# Changing a nanobody one residue at a time against a Corynebacterium tail terminator

The target is a tail terminator from Corynebacterium, or possibly one domain of it: MTHPLTLWAQQDAAQRVRNLLRKAFKEKERVRADLPPGWTPAKGPYMTVVSDGTPHTEPGYTREVVRVTVHAHDAPTARKLLVAADAALLSPLQVRLYRIKAGAGLIVIKDSRVGGWVASATYTVTLGRKPMEVT

The starting binder is a nanobody (VHH) of 121 residues: EVQLVESGGGLVQAGGFLRLSCELRGSSADKYAVAWFRQAPGKEREFVAGMNGFTFYAEFVKGRFTISRDNAKSTVYLQMSSLKPEDTAIYFCARGDSRMLDLNPEQYPYWGRGTQVTVSS

This is the structural model for those sequences.
Amino acid sequence: MTHPLTLWAQQDAAQRVRNLLRKAFKEKERVRADLPPGWTPAKGPYMTVVSDGTPHTEPGYTREVVRVTVHAHDAPTARKLLVAADAALLSPLQVRLYRIKAGAGLIVIKDSRVGGWVASATYTVTLGRKPMEVT
Amino acid sequence: EVQLVESGGGLVQAGGFLRLSCELRGSSADKYAVAWFRQAPGKEREFVAGMNGFTFYAEFVKGRFTISRDNAKSTVYLQMSSLKPEDTAIYFCARGDSRMLDLNPEQYPYWGRGTQVTVSS
């Protein structure tokens, strides 16, 4: 006879940020964990959201670094979309609900392999651990 | 004459750590984009990390690597942790002609000879 155990698991901050940005942009297909194979600027802008790890882990919460990256055909488009994502993530409501803070500032780089541009920034997301049952 | 000299590679067990160094002789480390690329056997060189006052990492890095520099020594570092067998490659340091980072290795005119990193399982 076993009793269920309640453990406190880390939440997925990158998935939380992806969900927030999909909702904010009303976009389900172009905000993902990775850039699809064969993407080119002609296919339109694309946003990736990944974890850069958890430099701070505590028993009750995690502080995870989340990187948001926009791929586009030119630098102004890449920067503009990243700034819009920044505004969505750092809005007063989102900051209060999800404890999202700015991390490393915006960088714009080239991707001349495909004739494109990339804008990227990071955010620190603090999430309480969630209960889970282990059988 | 600009010359890039990598060092710090070697054989390490999975989960291990290495620090790669790239000394930029005849050049400052802070006026130009500097990037690390890697090339596994039979594959194309791929961007790993770069800096130009800010830092950018390839998505596969996932926080395991940190790029930094020491301007007094004209040296750029790649601190690698949580190494995996998939990280096995020759690691190259490259410098651009401007502060603009590019994911395309063909846009870098200056390269080191590379340093081998081998991660055993």

The site lies mostly on the target's strands, where hydrophobic Ile107, Ile109 and Val118 sit among polar residues such as Thr48, Arg67 and Ser120. The binder's CDR2 meets this surface, while its CDR3 runs along target Ile109 and Lys110 toward the loop residues Ser112 and Arg113. Numbering is sequential along each chain and follows no antibody scheme.

All the structures and binding outcomes here are computed, and none is measured. Each mutant makes one change to the template, meaning the best design so far, and is compared with it.

## Leucine 101 to methionine

The binder's Leu101, in CDR3, rests against target Ile109 and forms a backbone-to-backbone hydrogen bond with target Lys110. Methionine is similarly greasy, but longer and unbranched.

The mutant ranks far worse and is dropped. It yields no reliable model of the complex, so its contacts are unknown. Leucine's shape may matter here as much as its hydrophobicity.

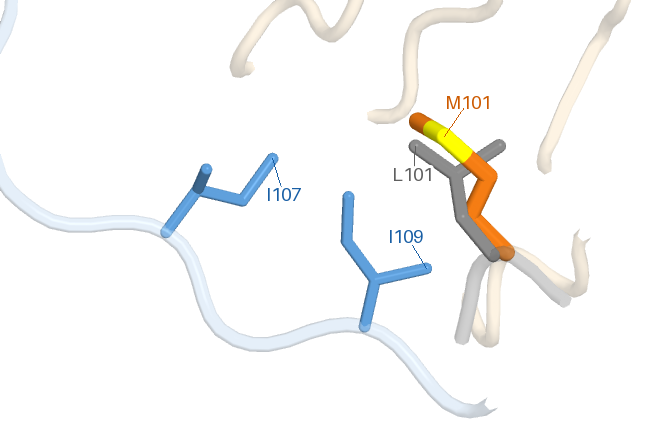
Leucine 101 to methionine near target Ile107 and Ile109, with the old side chain in gray, the new one in orange and target residues in blue. Each close-up shows one of several predicted models, with close polar atoms joined by dashes; the text goes by what most predictions agree on, which may be fewer bonds.

## Glutamine 107 to tyrosine

Further along CDR3, the binder's Gln107 only grazes target Ser112. Tyrosine puts an aromatic ring in its place.

The predicted effect is strongly negative, with no dependable placement of the binder, and the template stays. So faint a contact does not explain the size of the loss.

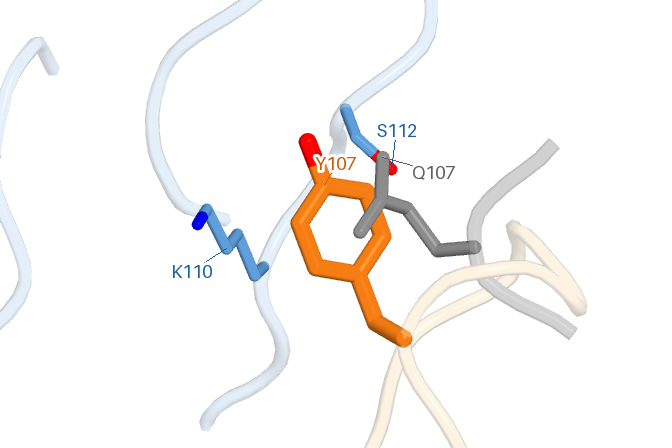
Glutamine 107 to tyrosine, with target Lys110 and Ser112.

## Tyrosine 57 to methionine

In CDR2, the binder's Tyr57 makes slight contact with target Arg67. Methionine trades its rigid ring for a slimmer, flexible chain.

This mutant ranks better and becomes the template. Met57 itself only brushes target Asp52 and Arg67, but its neighbors gain contacts: binder Phe56 now lies against target Arg67 and Thr69, and binder Glu59 hydrogen-bonds to target His71. Removing the ring may let CDR2 settle more snugly onto the strands.

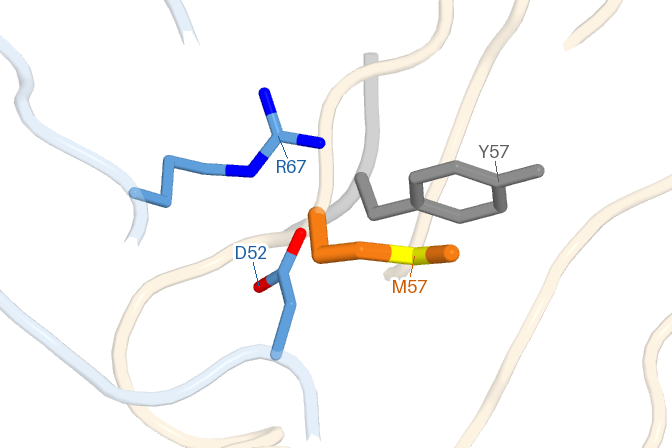
Tyrosine 57 to methionine, with target Asp52 and Arg67.

## Leucine 103 to isoleucine

The binder's Leu103, in CDR3, sits against target Ile109 and Asp111, and its backbone hydrogen-bonds with that of target Lys110. Isoleucine has the same atoms but branches closer to the backbone.

The mutant ranks far worse, so leucine stays. No trustworthy complex emerges. The shifted branch may crowd the backbone where it pairs with the target.

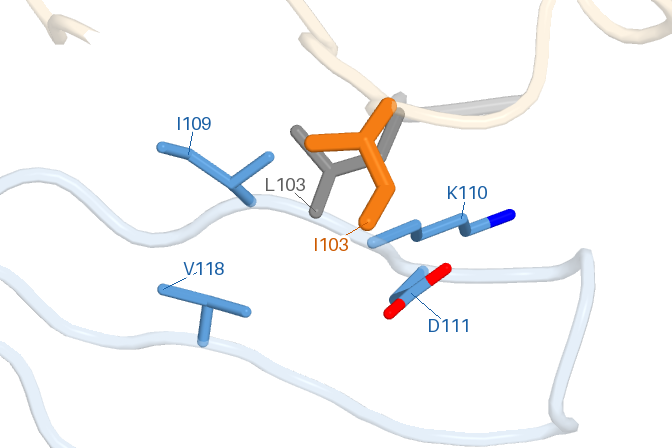
Leucine 103 to isoleucine, overlaid on the template's pose, with target Ile109, Lys110, Asp111 and Val118.

## Glutamate 59 to leucine

The binder's Glu59, in CDR2, hydrogen-bonds to target Thr48 and His71 while leaning on Thr48 and Val50. Leucine offers a purely hydrocarbon side chain.

Here the predicted effect is negative, and the change is set aside. Leu59 still touches Thr48 and Val50 but cannot make the hydrogen bonds.

Other contacts go too. Binder Phe56 leaves target Arg67, binder Lys62 loses its salt bridge with target Asp34, and binder Gly63 loses its backbone bond with target Ser51. Binder Asp102 also comes close to the like-charged target Asp111. The glutamate probably helps hold this whole side of the interface in position.

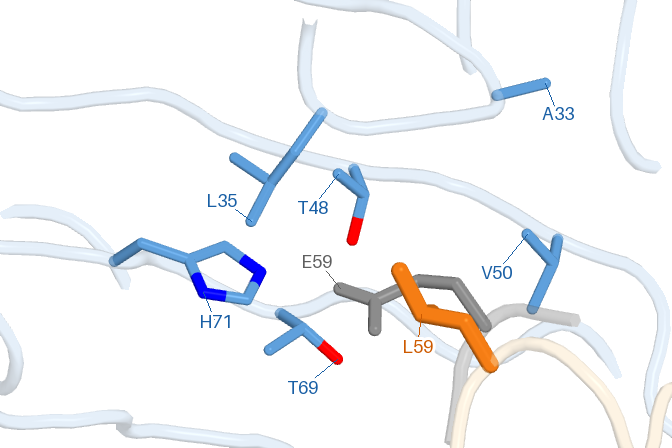
Glutamate 59 to leucine, with target residues including Thr48, Val50 and His71.

## Phenylalanine 56 to aspartate

The ring of binder Phe56, in CDR2, spans target Arg67, Thr69, Ile109, Val118 and Ser120. Aspartate is much smaller and carries a negative charge.

The result ranks far worse, without a credible binding position, and is discarded. Any attraction to Arg67 is probably outweighed by losing the ring and placing a charge beside hydrophobic Ile109 and Val118.

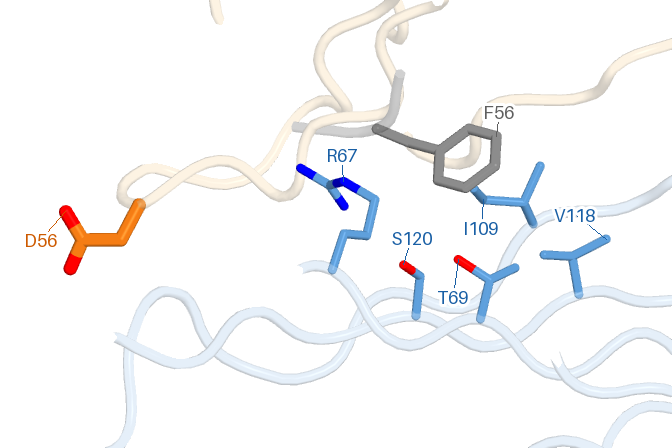
Phenylalanine 56 to aspartate, overlaid on the template's pose, with target Arg67, Thr69, Ile109, Val118 and Ser120.

## Aspartate 102 to threonine

In CDR3, the binder's Asp102 lies against target Lys110 and hydrogen-bonds to both the backbone and side chain of target Ser112. Threonine is polar too, but neutral and branched near the backbone.

The predicted effect is large and negative, so Asp102 remains. The mutant's placement is too uncertain to read. A lone hydroxyl probably cannot reproduce the carboxylate's hold on the target loop.

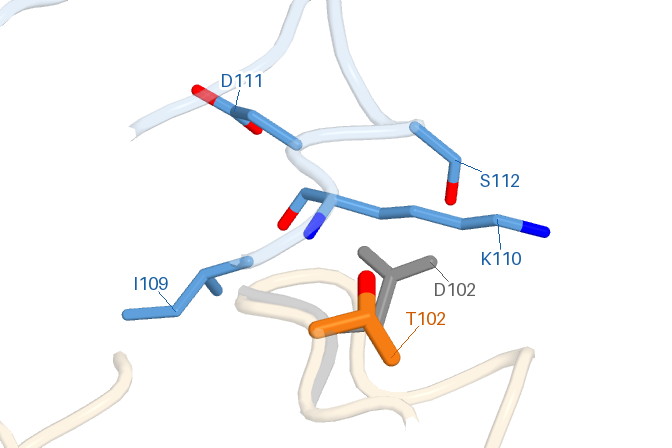
Aspartate 102 to threonine, overlaid on the template's pose, with target Ile109 through Ser112.

## Glutamine 107 to asparagine

The binder's Gln107 still has just its light touch on target Ser112. Asparagine keeps the amide and shortens the side chain by one carbon.

This one ranks far worse, gives no reliable pose and is not kept. The contacts again offer no explanation. Since both a larger and a smaller residue fare badly, glutamine may be supporting the shape of CDR3 itself.

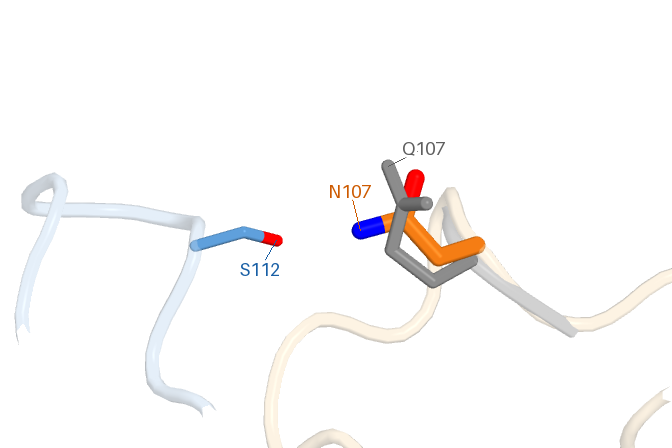
Glutamine 107 to asparagine, overlaid on the template's pose, with target Ser112.

## Phenylalanine 56 to tryptophan

Binder Phe56 covers the patch formed by target Arg67, Thr69, Ile109, Val118 and Ser120. Tryptophan supplies a larger ring system with a hydrogen bond donor.

The predicted effect is sharply negative, leaving the template as it is. Trp56 still touches Thr69, Ile109 and Val118 and even hydrogen-bonds to Ser120, but it no longer lies against Arg67. The larger ring may fit the patch poorly, though these contacts only partly explain so big a drop.

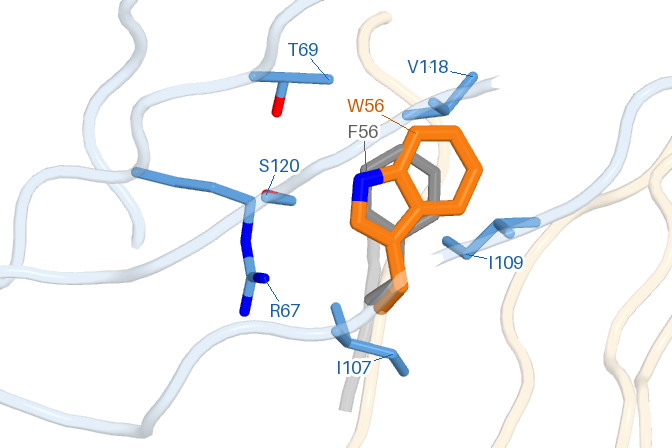
Phenylalanine 56 to tryptophan, with target Arg67, Thr69, Ile107, Ile109, Val118 and Ser120.

## Asparagine 104 to aspartate

The binder's Asn104, in CDR3, hydrogen-bonds to target Ser112 and rests on Ser112 and Arg113. Aspartate has nearly the same shape, with a negative charge.

The mutant ranks better, and it takes over as the template, carrying Met57 with it. Asp104 loses the hydrogen bond but stays against both target residues, while binder Asp102 and Gln107 now press on Ser112. That closer fit may account for the gain. The negative charge may also suit nearby Arg113, although no salt bridge appears.

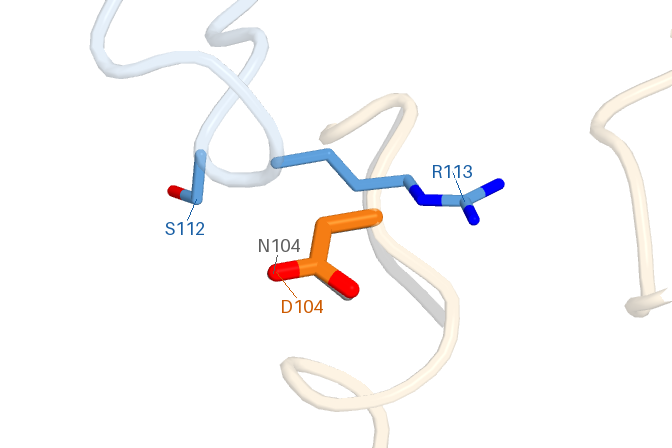
Asparagine 104 to aspartate, with target Ser112 and Arg113.

## Leucine 101 to isoleucine

Binder Leu101 contacts target Ile109 with its side chain and target Lys110 through a backbone hydrogen bond. Isoleucine keeps the size and moves the branch.

Against the template it ranks far worse, and it goes no further. The binder is modelled in a different pose, with Ile101 against target Leu97. As with methionine, a differently shaped side chain seems unable to support the original arrangement.

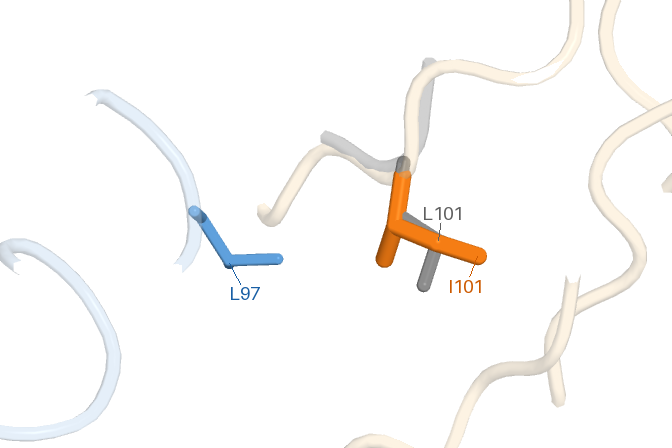
Leucine 101 to isoleucine, with the template overlaid on the mutant's pose and target Leu97 drawn.

## Phenylalanine 54 to histidine

In CDR2, the binder's Phe54 lies on target Gly105 and Ile107. Histidine is a smaller, more polar ring.

The predicted effect is about neutral, and the template keeps Phe54. His54 touches the same target residues, which suggests that this position does not depend on a large hydrophobic ring.

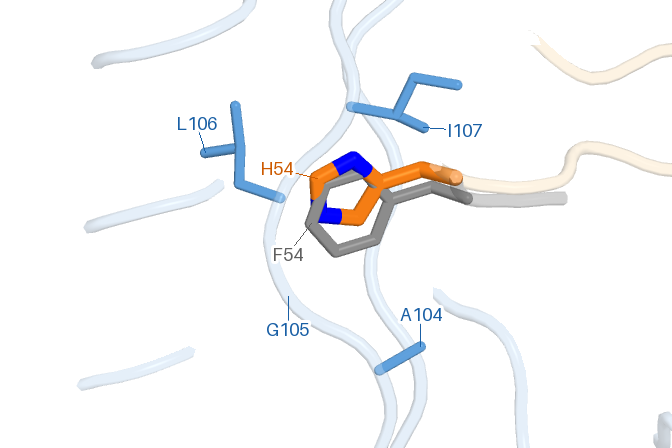
Phenylalanine 54 to histidine, with target Ala104, Gly105, Leu106 and Ile107.

## Phenylalanine 56 to leucine

Binder Phe56 reaches from target Arg67 and Thr69 across to Ile109, Val118 and Ser120. Leucine keeps the hydrophobic character in a smaller, nonaromatic form.

The mutant ranks far worse and is rejected, with no convincing complex to inspect. Taken with aspartate and tryptophan, this suggests that the patch needs the particular size and flatness of a phenyl ring.

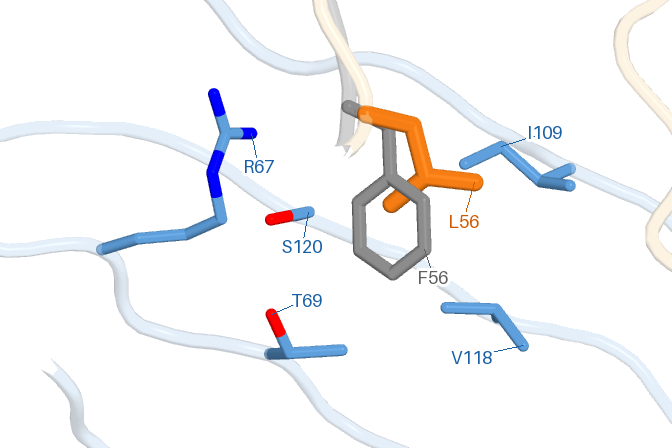
Phenylalanine 56 to leucine, overlaid on the template's pose, with target Arg67, Thr69, Ile109, Val118 and Ser120.

## Phenylalanine 54 to leucine

Binder Phe54 rests on target Gly105 and Ile107. Leucine replaces the ring with a compact, branched hydrocarbon.

The predicted effect is positive, so Leu54 joins Met57 and Asp104 in the new template. It keeps the contact with Ile107 and gives up Gly105. The contacts alone do not explain the gain, but leucine may nest against Ile107 more comfortably than either the phenylalanine or the histidine ring.

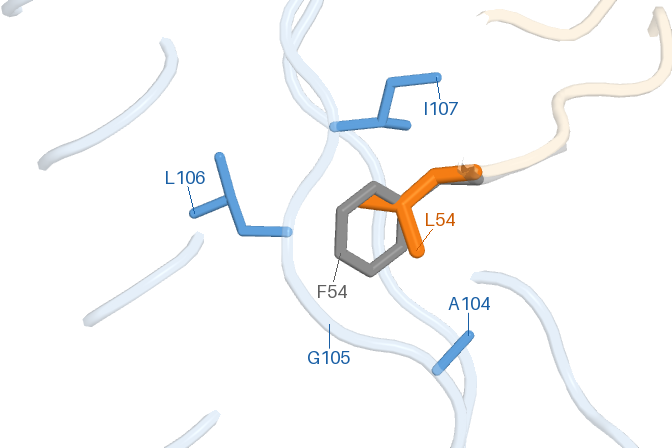
Phenylalanine 54 to leucine, with target Ala104, Gly105, Leu106 and Ile107.

## Leucine 101 to tryptophan

The binder's Leu101 continues to lean on target Ile109, its backbone paired with target Lys110. Tryptophan adds considerable bulk.

This mutant ranks far worse and is left behind. It finds no well-defined position on the target. Like methionine and isoleucine, tryptophan is hydrophobic, so the likely problem is once more one of fit.

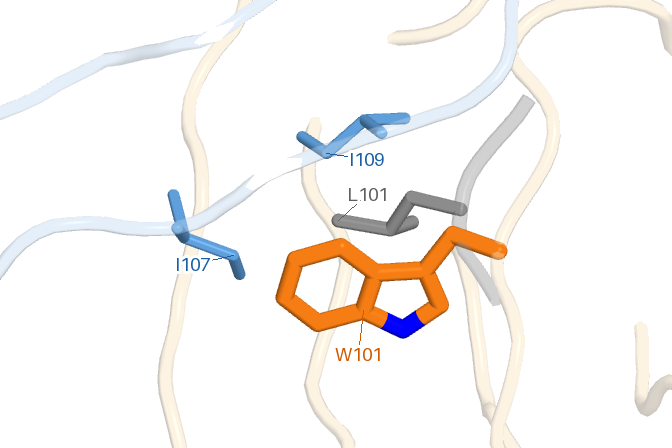
Leucine 101 to tryptophan, with target Ile107 and Ile109.

## Leucine 103 to glutamate

Binder Leu103 touches target Ile109 and Asp111 and shares a backbone hydrogen bond with target Lys110. Glutamate introduces a negative charge.

The predicted effect is heavily negative, and the template stands. No reliable pose results. A carboxylate would plausibly be repelled by Asp111 and cover Ile109 poorly, although the isoleucine mutant shows that staying hydrophobic is not enough.

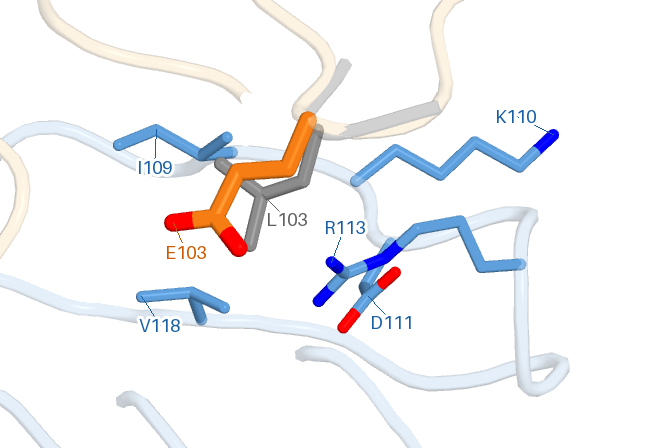
Leucine 103 to glutamate, overlaid on the template's pose, with target Ile109, Lys110, Asp111, Arg113 and Val118.

## The final design

The best design overall combines tyrosine 57 to methionine, asparagine 104 to aspartate and phenylalanine 54 to leucine. It ranks far better than the starting nanobody, and its interface is predicted with confidence.

Its sequence is: EVQLVESGGGLVQAGGFLRLSCELRGSSADKYAVAWFRQAPGKEREFVAGMNGLTFMAEFVKGRFTISRDNAKSTVYLQMSSLKPEDTAIYFCARGDSRMLDLDPEQYPYWGRGTQVTVSS

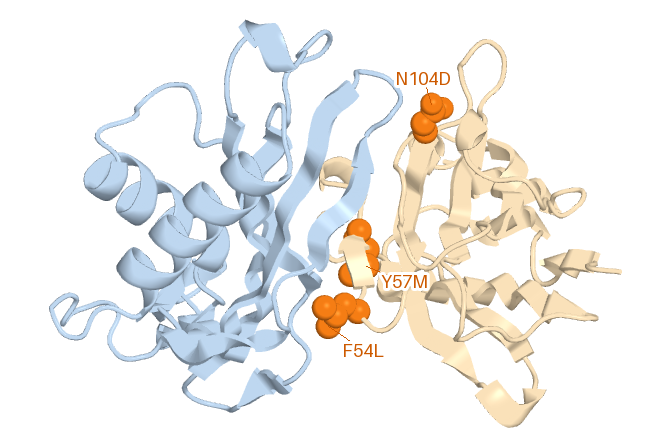
The whole final complex, with the target in pale blue, the binder in pale orange and the side chains that differ from the start as orange spheres.

## What this target wants from a binder

The predictions favor a binder that surrounds target Ile109 with precisely shaped hydrophobic side chains: phenylalanine at binder position 56 and leucines at 101 and 103. Both leucines also pair their backbones with target Lys110. Binder Met100, never varied, adds contact with target Ile109, Lys110 and Trp117.

Around this core, the models prefer acidic binder residues: Glu59 to hydrogen-bond with target Thr48 and His71, Asp102 to hold target Ser112, and Asp104 beside target Arg113. At the margins of CDR2, they favor trading aromatic rings for leucine at 54, against target Ile107, and methionine at 57, near target Arg67.

The changes to avoid, by these predictions, are a charge at binder position 56 or 103, removal of the carboxylate at 59 or 102, and even conservative-looking swaps in the hydrophobic core. Binder Gln107 is also best left alone, since both replacements rank far worse despite how little of the target it touches.